# Mutating a nanobody against an Actinoplanes serine/threonine protein kinase

The surface covered by the nanobody was a patch of beta strands and adjoining loops on a serine/threonine protein kinase from Actinoplanes, whose sequence here may represent a single domain. Nothing was assayed: every structure and every effect on binding came from a model.

Target sequence: MQQIEITHEGVSVTSRSDPLMSLFGTEMRPGVTDVVNLPWAEITRITLTRFDVPPGYPRSTSLEIDVAWGEYVTVHEDAEGFAAAVRELCRLSGRPITEDGPIWPAPDGS

Starting nanobody: QVQLQESGGGLVQAGGSLRLSCAASGNTSNLNAFGWYRQAPGKERELVASILSDVRLTYADSVKGRFTISRDNAKNTVYLQMNSLKPEDTAVYYCAARDRVRGSSLLYYEDDYNYWGQGTQVTVSS

Structure prediction before any mutation:
């Protein structure tokens, strides 16, 4: 389960993984929580990517948040706060909301 | 070559606190991931907490809210502050570190650390 929030400082992404349980109810691996806090200065671009599937199947959309050193974070559309995050990123960048493509930072800094 | 040295372990009563330190020395300029693992007798080694690229913090749910990982980049030192200790926290605690992997996901994580310390014993008595 993922959650995304746009803050004054940047982008925060939380991801939770459940414990791995044996057939006998014994915990084999603990659950974990990951928190990624990306200051605006670390983010190079944010892109919506849409995966089309054959007719009759749901489409899937993700945010790809690129940072320095080619590292990245992918946030799936089922994440809590996804739609609100997309709207806020587009508002901050002055870009229109689209189904895919760049949504942050603002185009052309001149 | 990187060397990791843990310190700060010991015997403490339940409800107490300890702070573990892990000093990295040698060729440390490419290190961007640090983790604390623990292994109790008869159990497999498990992740306790990790920090990646100074932006990602990971905690095992069993320690979340009680333990805090932090890093001092100027000293090449990673800390684990352990509060509200329980007997089930008794284990050998290992520091681990990894060289940066460019172009990788910050949320996808493999347990393939390059460097390991020798461990420090933490014993929590009831």
């Amino acid at each position: 389960m993922q959650q995304i929030e746009i803050t004054h400082e940047g982008v925060s992404v939380t991801s939770r993984s459940d414990p791995l349980m044996s057939l006998f109810g014994t915990e084999m691996r603990p659950g974990v929580t990951d928190v990624v806090n990306l200051p605006w200065a670390e983010i190079t671009r944010i892109t919506l990517t849409r995966f089309d599937v054959p007719p009759g199947y749901p489409r899937s959309t993700s945010l790809e948040i690129d940072v320095a050193w080619g590292e990245y974070v992918t946030v799936h559309e089922d994440a809590e706060g996804f739609a609100a995050a997309v709207r806020e990123l587009c508002r901050l960048s002055g870009r229109p909301i689209t189904e895919d493509g760049p949504i942050w930072p603002a185009p052309d800094g001149s | 070559q990187v060397q990791l040295q843990e310190s700060g372990g010991g015997l403490v009563q339940a409800g107490g606190s300890l702070r573990l330190s892990c000093a990295a020395s040698g060729n440390t300029s490419n290190l961007n991931a640090f983790g604390w693992y623990r292994q109790a007798p008869g159990k497999e080694r498990e992740l306790v907490a990790s920090i990646l690229s100074d932006v990602r913090l990971t905690y095992a749910d069993s320690v979340k809210g009680r333990f805090t990982i932090s890093r001092d980049n100027a000293k090449n030192t990673v800390y684990l502050q352990m509060n509200s200790l329980k007997p089930e926290d008794t284990a050998v605690y290992y520091c681990a570190a990894r060289d940066r992997v460019r172009g990788s996901s910050l949320l996808y994580y493999e347990d393939d650390y390059n460097y390991w310390g020798q461990g420090t014993q933490v014993t929590v008595s009831s």

Numbering runs sequentially along each chain, not by an antibody scheme. In the starting model, the binder's CDR2 loop paired its backbone with the target's Thr33, Val35 and Asn37, while CDR3 ran along the target's Trp69 to Val73. Each candidate was made from, and compared with, the best design so far, called the parent.

## 1. Position 100 in CDR3

Checked in silico, arginine 100 to asparagine looked like a major downgrade. The binder's Arg100 had rested against the target's Trp69 and formed a salt bridge with its Glu71. Asparagine is shorter and neutral, probably a poor substitute in both roles, and the model could not place this candidate reliably.

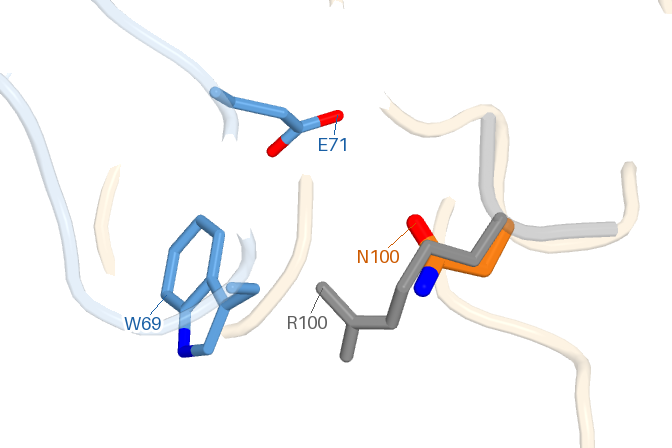
Arginine 100 to asparagine near the target's Trp69 and Glu71, with the old side chain gray, the new one orange and target residues blue. These views use one predicted model apiece and draw its polar contacts as dashes; the text follows the consensus of the predictions, so the two can differ.

## 2. Position 110 in CDR3

The modelled interface after glutamate 110 to leucine was plausibly more stable. Neither side chain touched the target consistently. The binder's Tyr109 gained packing against the target's Arg29, while hydrogen bonds from binder Asn32 to target Glu71 and binder Asp61 to target Thr33 disappeared. The benefit may have been indirect, through loop shape or the removal of negative charge facing an acidic protein. This candidate became the parent.

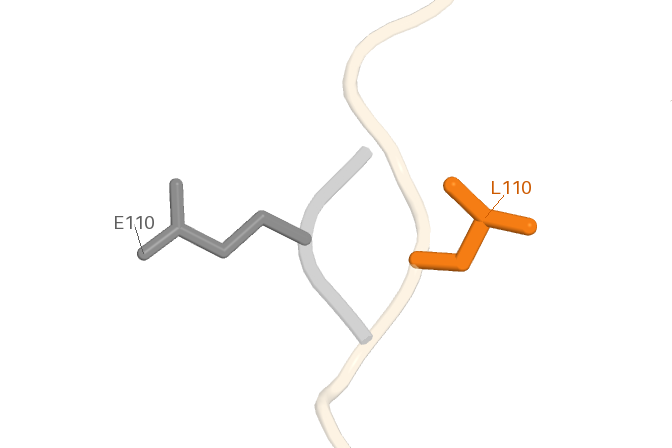
Glutamate 110 to leucine, with no target residue near enough to draw.

## 3. Positions 102 and 105 in CDR3

Introducing arginine 102 to leucine together with serine 105 to proline was predicted to raise binding. Both positions kept their target partners, Trp69 and Tyr72 respectively. Leucine offers a greasy surface to an aromatic ring, and proline can stiffen a loop, but neither mutation was tested alone. The binder's Asn32 regained its bond to the target's Glu71, and binder Leu107 reached target Ser15, although binder Glu46 came near the like-charged target Glu27. Both mutations were carried forward.

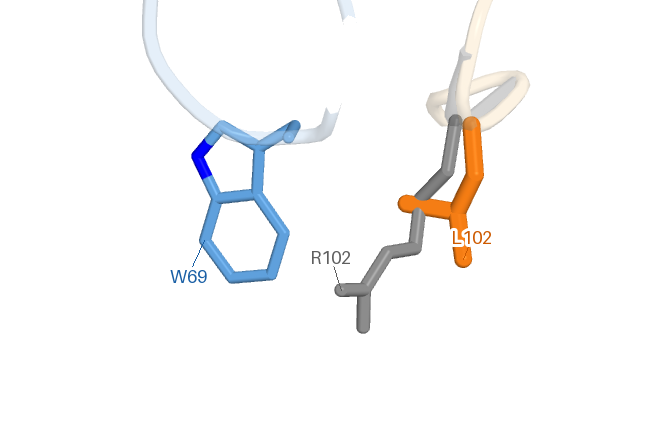
Arginine 102 to leucine beside the target's Trp69.

## 4. Position 106 in CDR3

Predicted binding with leucine 106 to proline worsened. The binder's Leu106 had lain against the target's Glu71, Tyr72 and Val73 and formed a backbone hydrogen bond with Tyr72. Pro106 kept no consistent contact, and the binder shifted. Proline lacks an amide hydrogen and leucine's reach, so it probably disrupted both pairing and packing. The parent was retained.

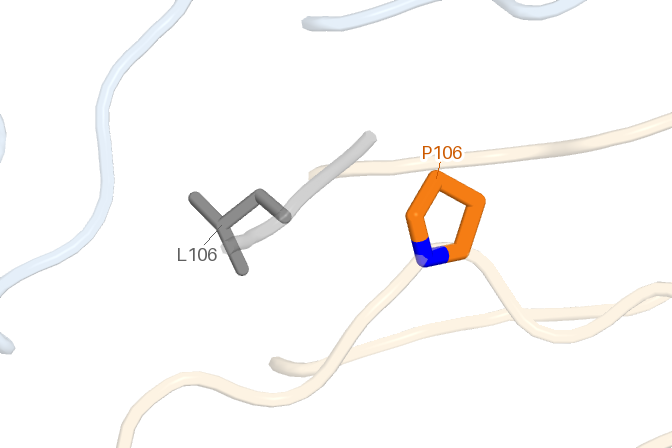
Leucine 106 to proline, with the old binder laid onto the new pose and no target residue close enough to show.

## 5. Position 59 in CDR2

Versus the parent, the tyrosine 59 to leucine variant was predicted to be the stronger binder. Either residue made a backbone hydrogen bond with the target's Thr33, and nothing changed elsewhere, so the contacts did not explain the gain. A smaller hydrophobic side chain may simply have fitted its surroundings better. Leu59 joined the parent.

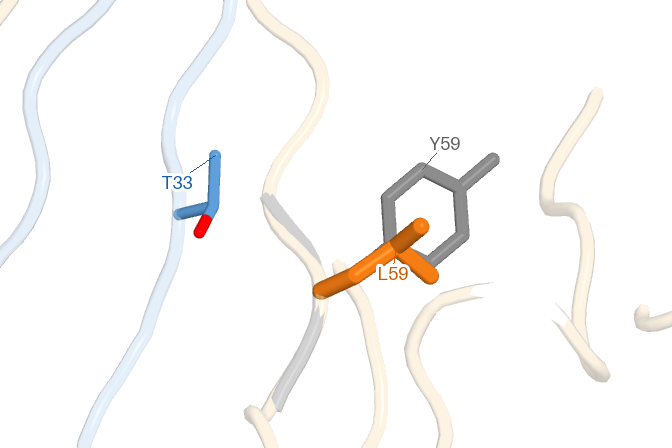
Tyrosine 59 to leucine beside the target's Thr33.

## 6. Positions 102 and 109 in CDR3

Computed affinity following leucine 102 to tyrosine and tyrosine 109 to arginine decreased sharply relative to the parent. The binder's Tyr102 still leaned on the target's Trp69. Its Arg109 still touched the target's Arg29, but now set one positive charge beside another, and binder Lys64 lost its hydrogen bond to target Thr33. Repulsion was a plausible cause, though the two mutations could not be separated. Neither was kept.

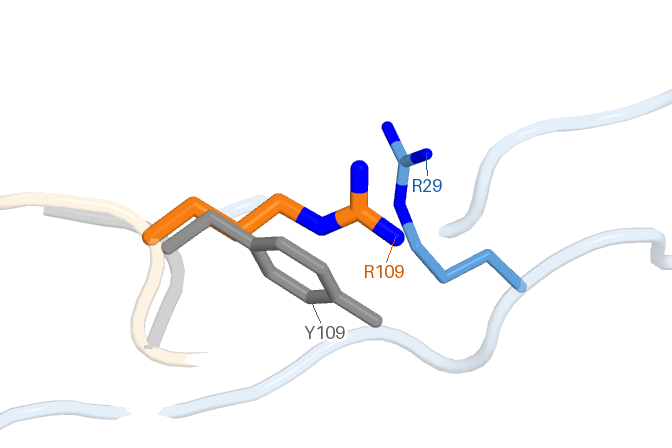
Tyrosine 109 to arginine next to the target's Arg29.

## 7. Position 59 in CDR2

In silico, leucine 59 to lysine looked like a severe downgrade. The parent's backbone bond to the target's Thr33 could not be assessed, because no trustworthy binding arrangement emerged. Tyrosine and leucine had both supported that bond, suggesting that a charged side chain suited the position poorly.

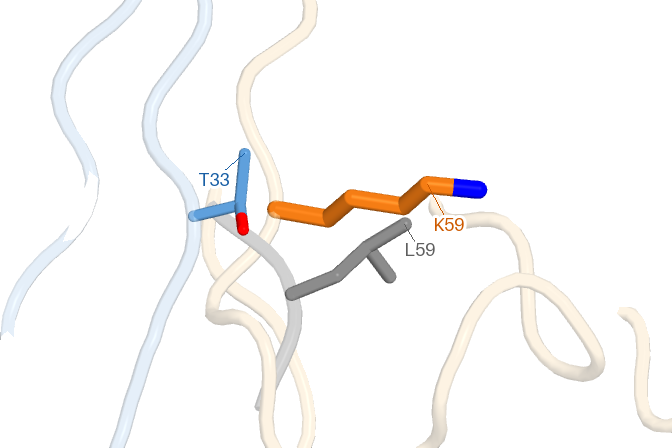
Leucine 59 to lysine near the target's Thr33, with the variant superimposed on the parent's pose.

## 8. Position 107 in CDR3

The predicted interface after leucine 107 to phenylalanine was much less stable. The binder's Leu107 had nestled among the target's Ser15, Asp34, Val36 and Val73. Phenylalanine kept these neighbors and added Val13, but binder Lys64 came away from target Thr33. The rigid ring may have been too bulky, touching more of the target at the expense of overall fit.

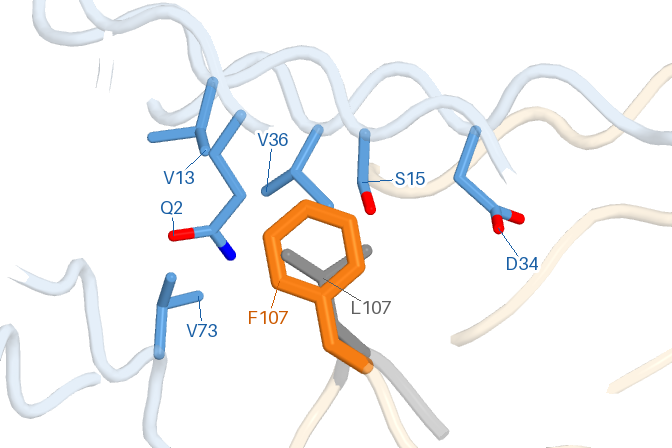
Leucine 107 to phenylalanine among the target's Gln2, Val13, Ser15, Asp34, Val36 and Val73.

## 9. Position 109 in CDR3

Introducing tyrosine 109 to serine was expected to lower binding greatly. The binder's Tyr109 had packed against the target's Arg29, whereas serine made no lasting contact. The target's Thr33 also lost binder Lys64, while regaining a bond to binder Asp61. Aromatic rings pair well with arginine, and both replacements tried here were consistent with a preference for the ring.

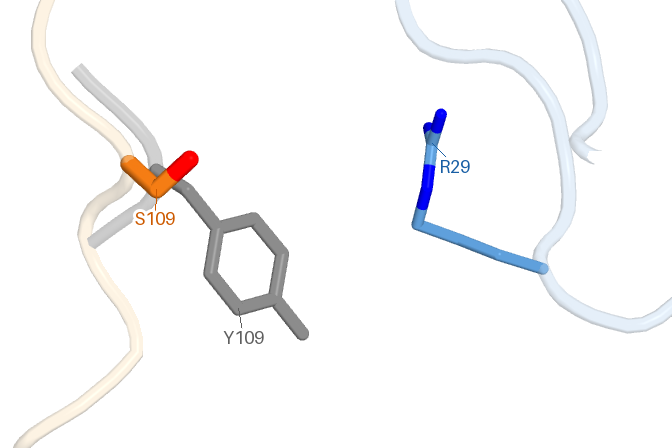
Tyrosine 109 to serine near the target's Arg29.

## 10. Position 55 in CDR2 and position 103 in CDR3

Modelled binding with valine 55 to threonine and glycine 103 to asparagine worsened considerably. The binder's Thr55 kept the backbone bond to the target's Asn37 but lost valine's packing on Leu38. Its Asn103 lost glycine's backbone bond to the target's Trp69 and only grazed Gly70. Added polarity at 55 or reduced backbone freedom at 103 could each have been responsible.

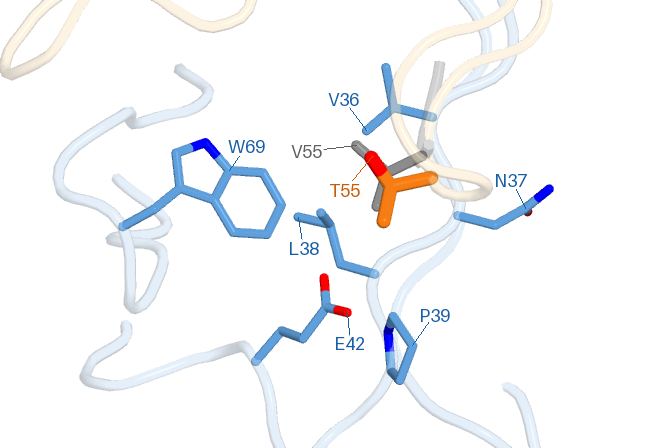
Valine 55 to threonine with the target's Val36, Asn37, Leu38, Pro39, Glu42 and Trp69.

## 11. Position 58 in CDR2

Against the parent, the threonine 58 to isoleucine variant was computed to be a far weaker binder. Isoleucine preserved packing on the target's Val32 and Asp34, but had no hydroxyl to hydrogen-bond with Asp34. Elsewhere, the target's Glu71 lost its bonds to binder Ser53 and Arg100. The hydroxyl may have helped hold the whole binder in position.

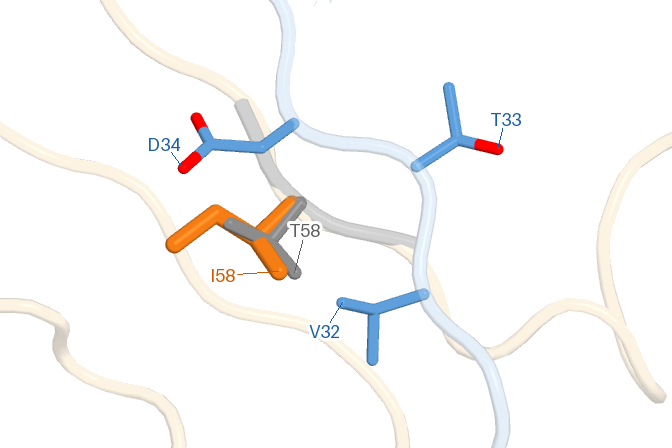
Threonine 58 to isoleucine beside the target's Val32, Thr33 and Asp34.

## 12. Position 104 in CDR3

Predicted affinity following serine 104 to tryptophan fell well below the parent's. Serine's backbone bond to the target's Tyr72 gave way to packing on Glu71 and Val73. The binder shifted: its Tyr108 found the target's Arg29, Val32 and Asp34, while its Asn32 and Ser53 released the target's Glu71. The large ring probably left no room for close backbone pairing.

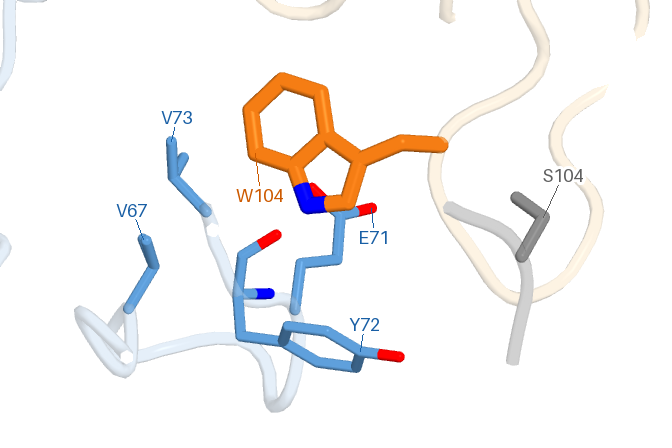
Serine 104 to tryptophan with the target's Val67, Glu71, Tyr72 and Val73, the old binder being laid onto the new pose.

## 13. Position 32 in CDR1

When modelled, asparagine 32 to threonine looked like a large step down. Threonine did not reproduce the hydrogen bond to the target's Glu71. The binder's Arg100 also lost its salt bridge there, and its Leu102 left the target's Trp69. Candidate 2 had improved without the Asn32 bond, so this wider disturbance may have mattered more than the bond itself.

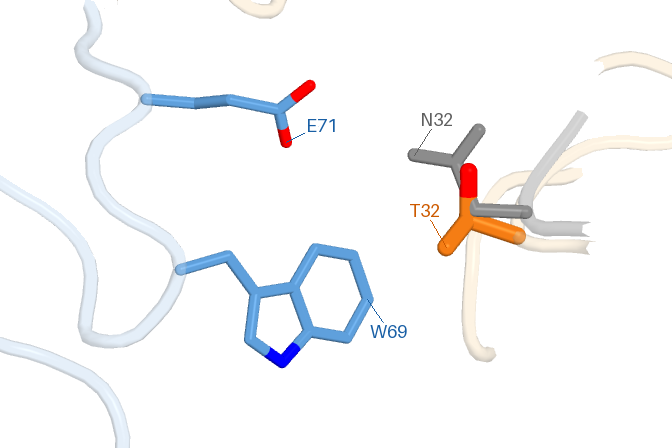
Asparagine 32 to threonine near the target's Trp69 and Glu71.

## 14. Position 56 in CDR2

The computed interface after arginine 56 to glycine was substantially less stable. The binder's Arg56 had formed a salt bridge with the target's Asp34 and lain across its Val36; glycine merely brushed Val35 and Val36. Losing both charge and packing probably accounted for the drop, and glycine's flexibility may also have loosened the strand.

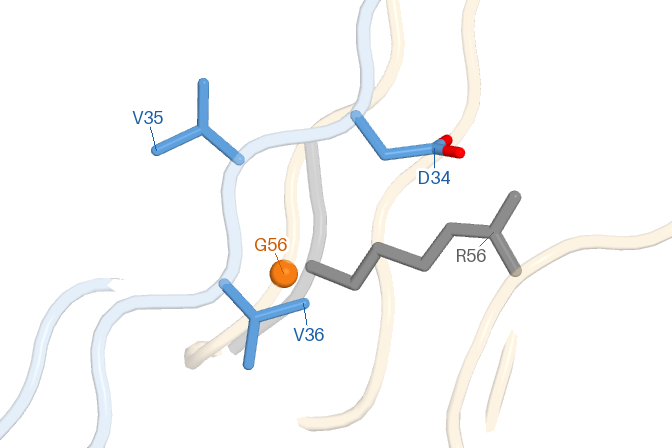
Arginine 56 to glycine beside the target's Asp34, Val35 and Val36.

## 15. Position 58 in CDR2

Introducing threonine 58 to tyrosine was predicted to weaken binding drastically. Where threonine had fitted against the target's Val32 and bonded to its Asp34, tyrosine yielded no dependable model of the complex. Its hydroxyl sits at the end of a long ring. Together with the isoleucine result, this suggested a need for a compact hydrogen-bond donor.

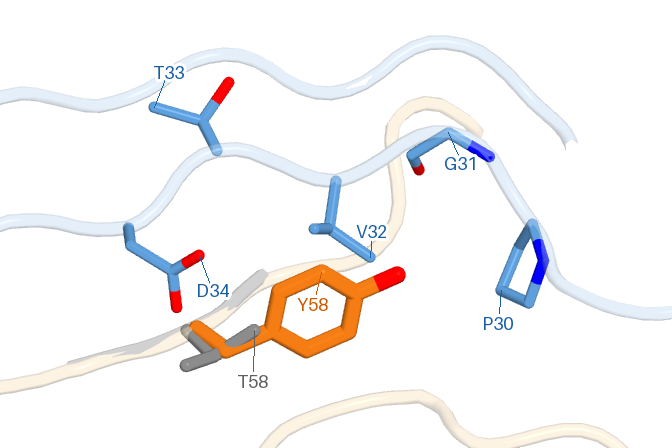
Threonine 58 to tyrosine, laid onto the parent's pose, with the target's Pro30, Gly31, Val32, Thr33 and Asp34.

## 16. Position 104 in CDR3

Expected binding with serine 104 to tyrosine deteriorated markedly. The backbone bond to the target's Tyr72 vanished, leaving only glancing contact with Glu71 and Tyr72. As with tryptophan, binder Tyr108 was drawn in while binder Asn32 and Ser53 lost the target's Glu71. The similar response to both aromatics pointed to a size limit.

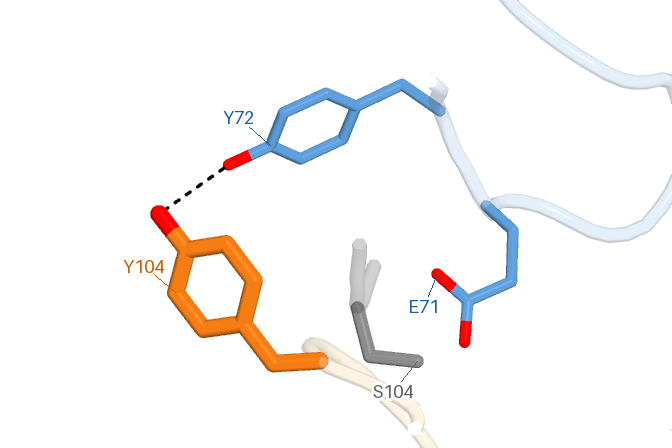
Serine 104 to tyrosine near the target's Glu71 and Tyr72.

## 17. Position 59 in CDR2

Compared with the parent, the leucine 59 to aspartate variant was predicted to bind far more weakly. As with lysine, its placement was too uncertain to tell whether the backbone still met the target's Thr33. With both charges disfavored, the position appeared to prefer a hydrophobic residue.

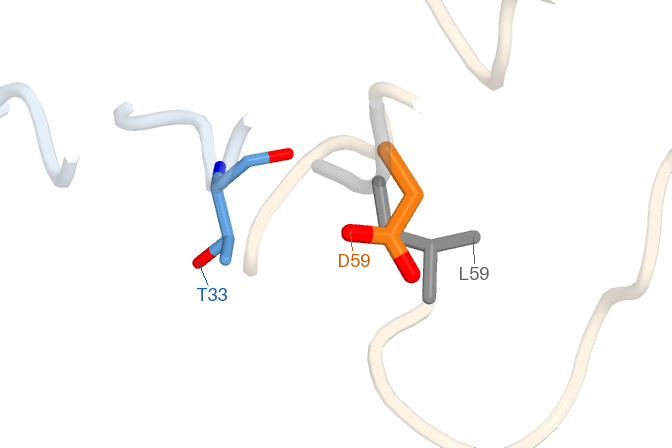
Leucine 59 to aspartate near the target's Thr33, with the variant overlaid on the parent's pose.

## 18. Position 57 in CDR2

Modelled affinity following leucine 57 to threonine dropped steeply from the parent's. The backbone bond to the target's Val35 survived, but CDR3 suffered: binder Leu102 and Gly103 lost the target's Trp69, and binder Ser104 lost its bond to target Tyr72. Leucine may have supported CDR3 from within the nanobody, a job that smaller, polar threonine would do poorly.

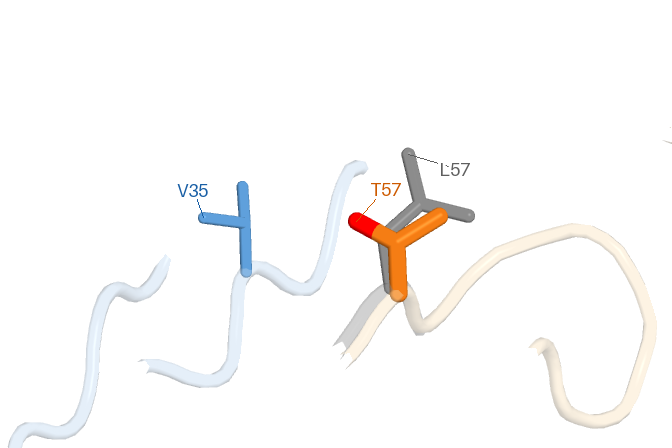
Leucine 57 to threonine beside the target's Val35.

## The resulting design

Candidate 5 was the best overall, with a confidently modelled interface and predicted binding far better than at the start. It carried tyrosine 59 to leucine, arginine 102 to leucine, serine 105 to proline and glutamate 110 to leucine.

Final nanobody: QVQLQESGGGLVQAGGSLRLSCAASGNTSNLNAFGWYRQAPGKERELVASILSDVRLTLADSVKGRFTISRDNAKNTVYLQMNSLKPEDTAVYYCAARDRVLGSPLLYYLDDYNYWGQGTQVTVSS

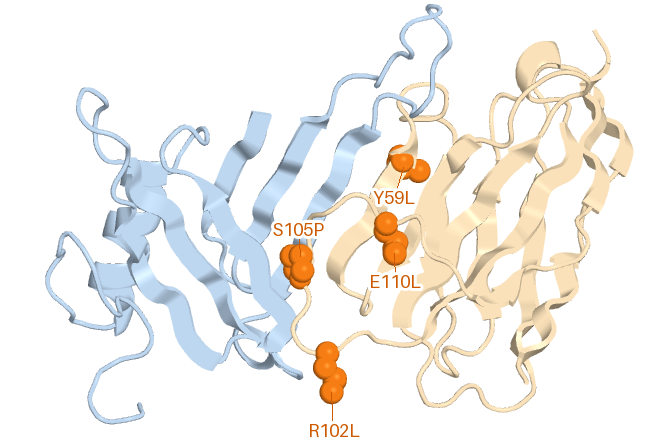
The whole final complex, with the target pale blue, the binder pale orange and side chains that differ from the start as orange spheres.

## What the target wants from a binder

The predictions favored backbone pairing along two stretches of the target: binder positions 55, 57 and 59 against Asn37, Val35 and Thr33, and positions 103, 104 and 106 against Trp69 and Tyr72. Leucine suited 57, 59 and 106, and small serine suited 104. Valine 55 and glycine 103 were worth keeping, though they were only changed together.

The target's acidic residues were best met by positive or compact polar side chains: binder Arg56 and Thr58 at Asp34, and binder Arg100, Asn32 and Ser53 at Glu71. The models also favored leucine at 107 against the target's Val36 and Val73, tyrosine at 109 against its Arg29, leucine over glutamate at 110, and Leu102 and Pro105 as a pair.

They argued against charge at 59, aromatic bulk at 58, 104 or 107, proline at 106, and giving up the arginines at 56 and 100 or the ring at 109. Added contacts were not predicted to help when they came at the cost of the existing fit.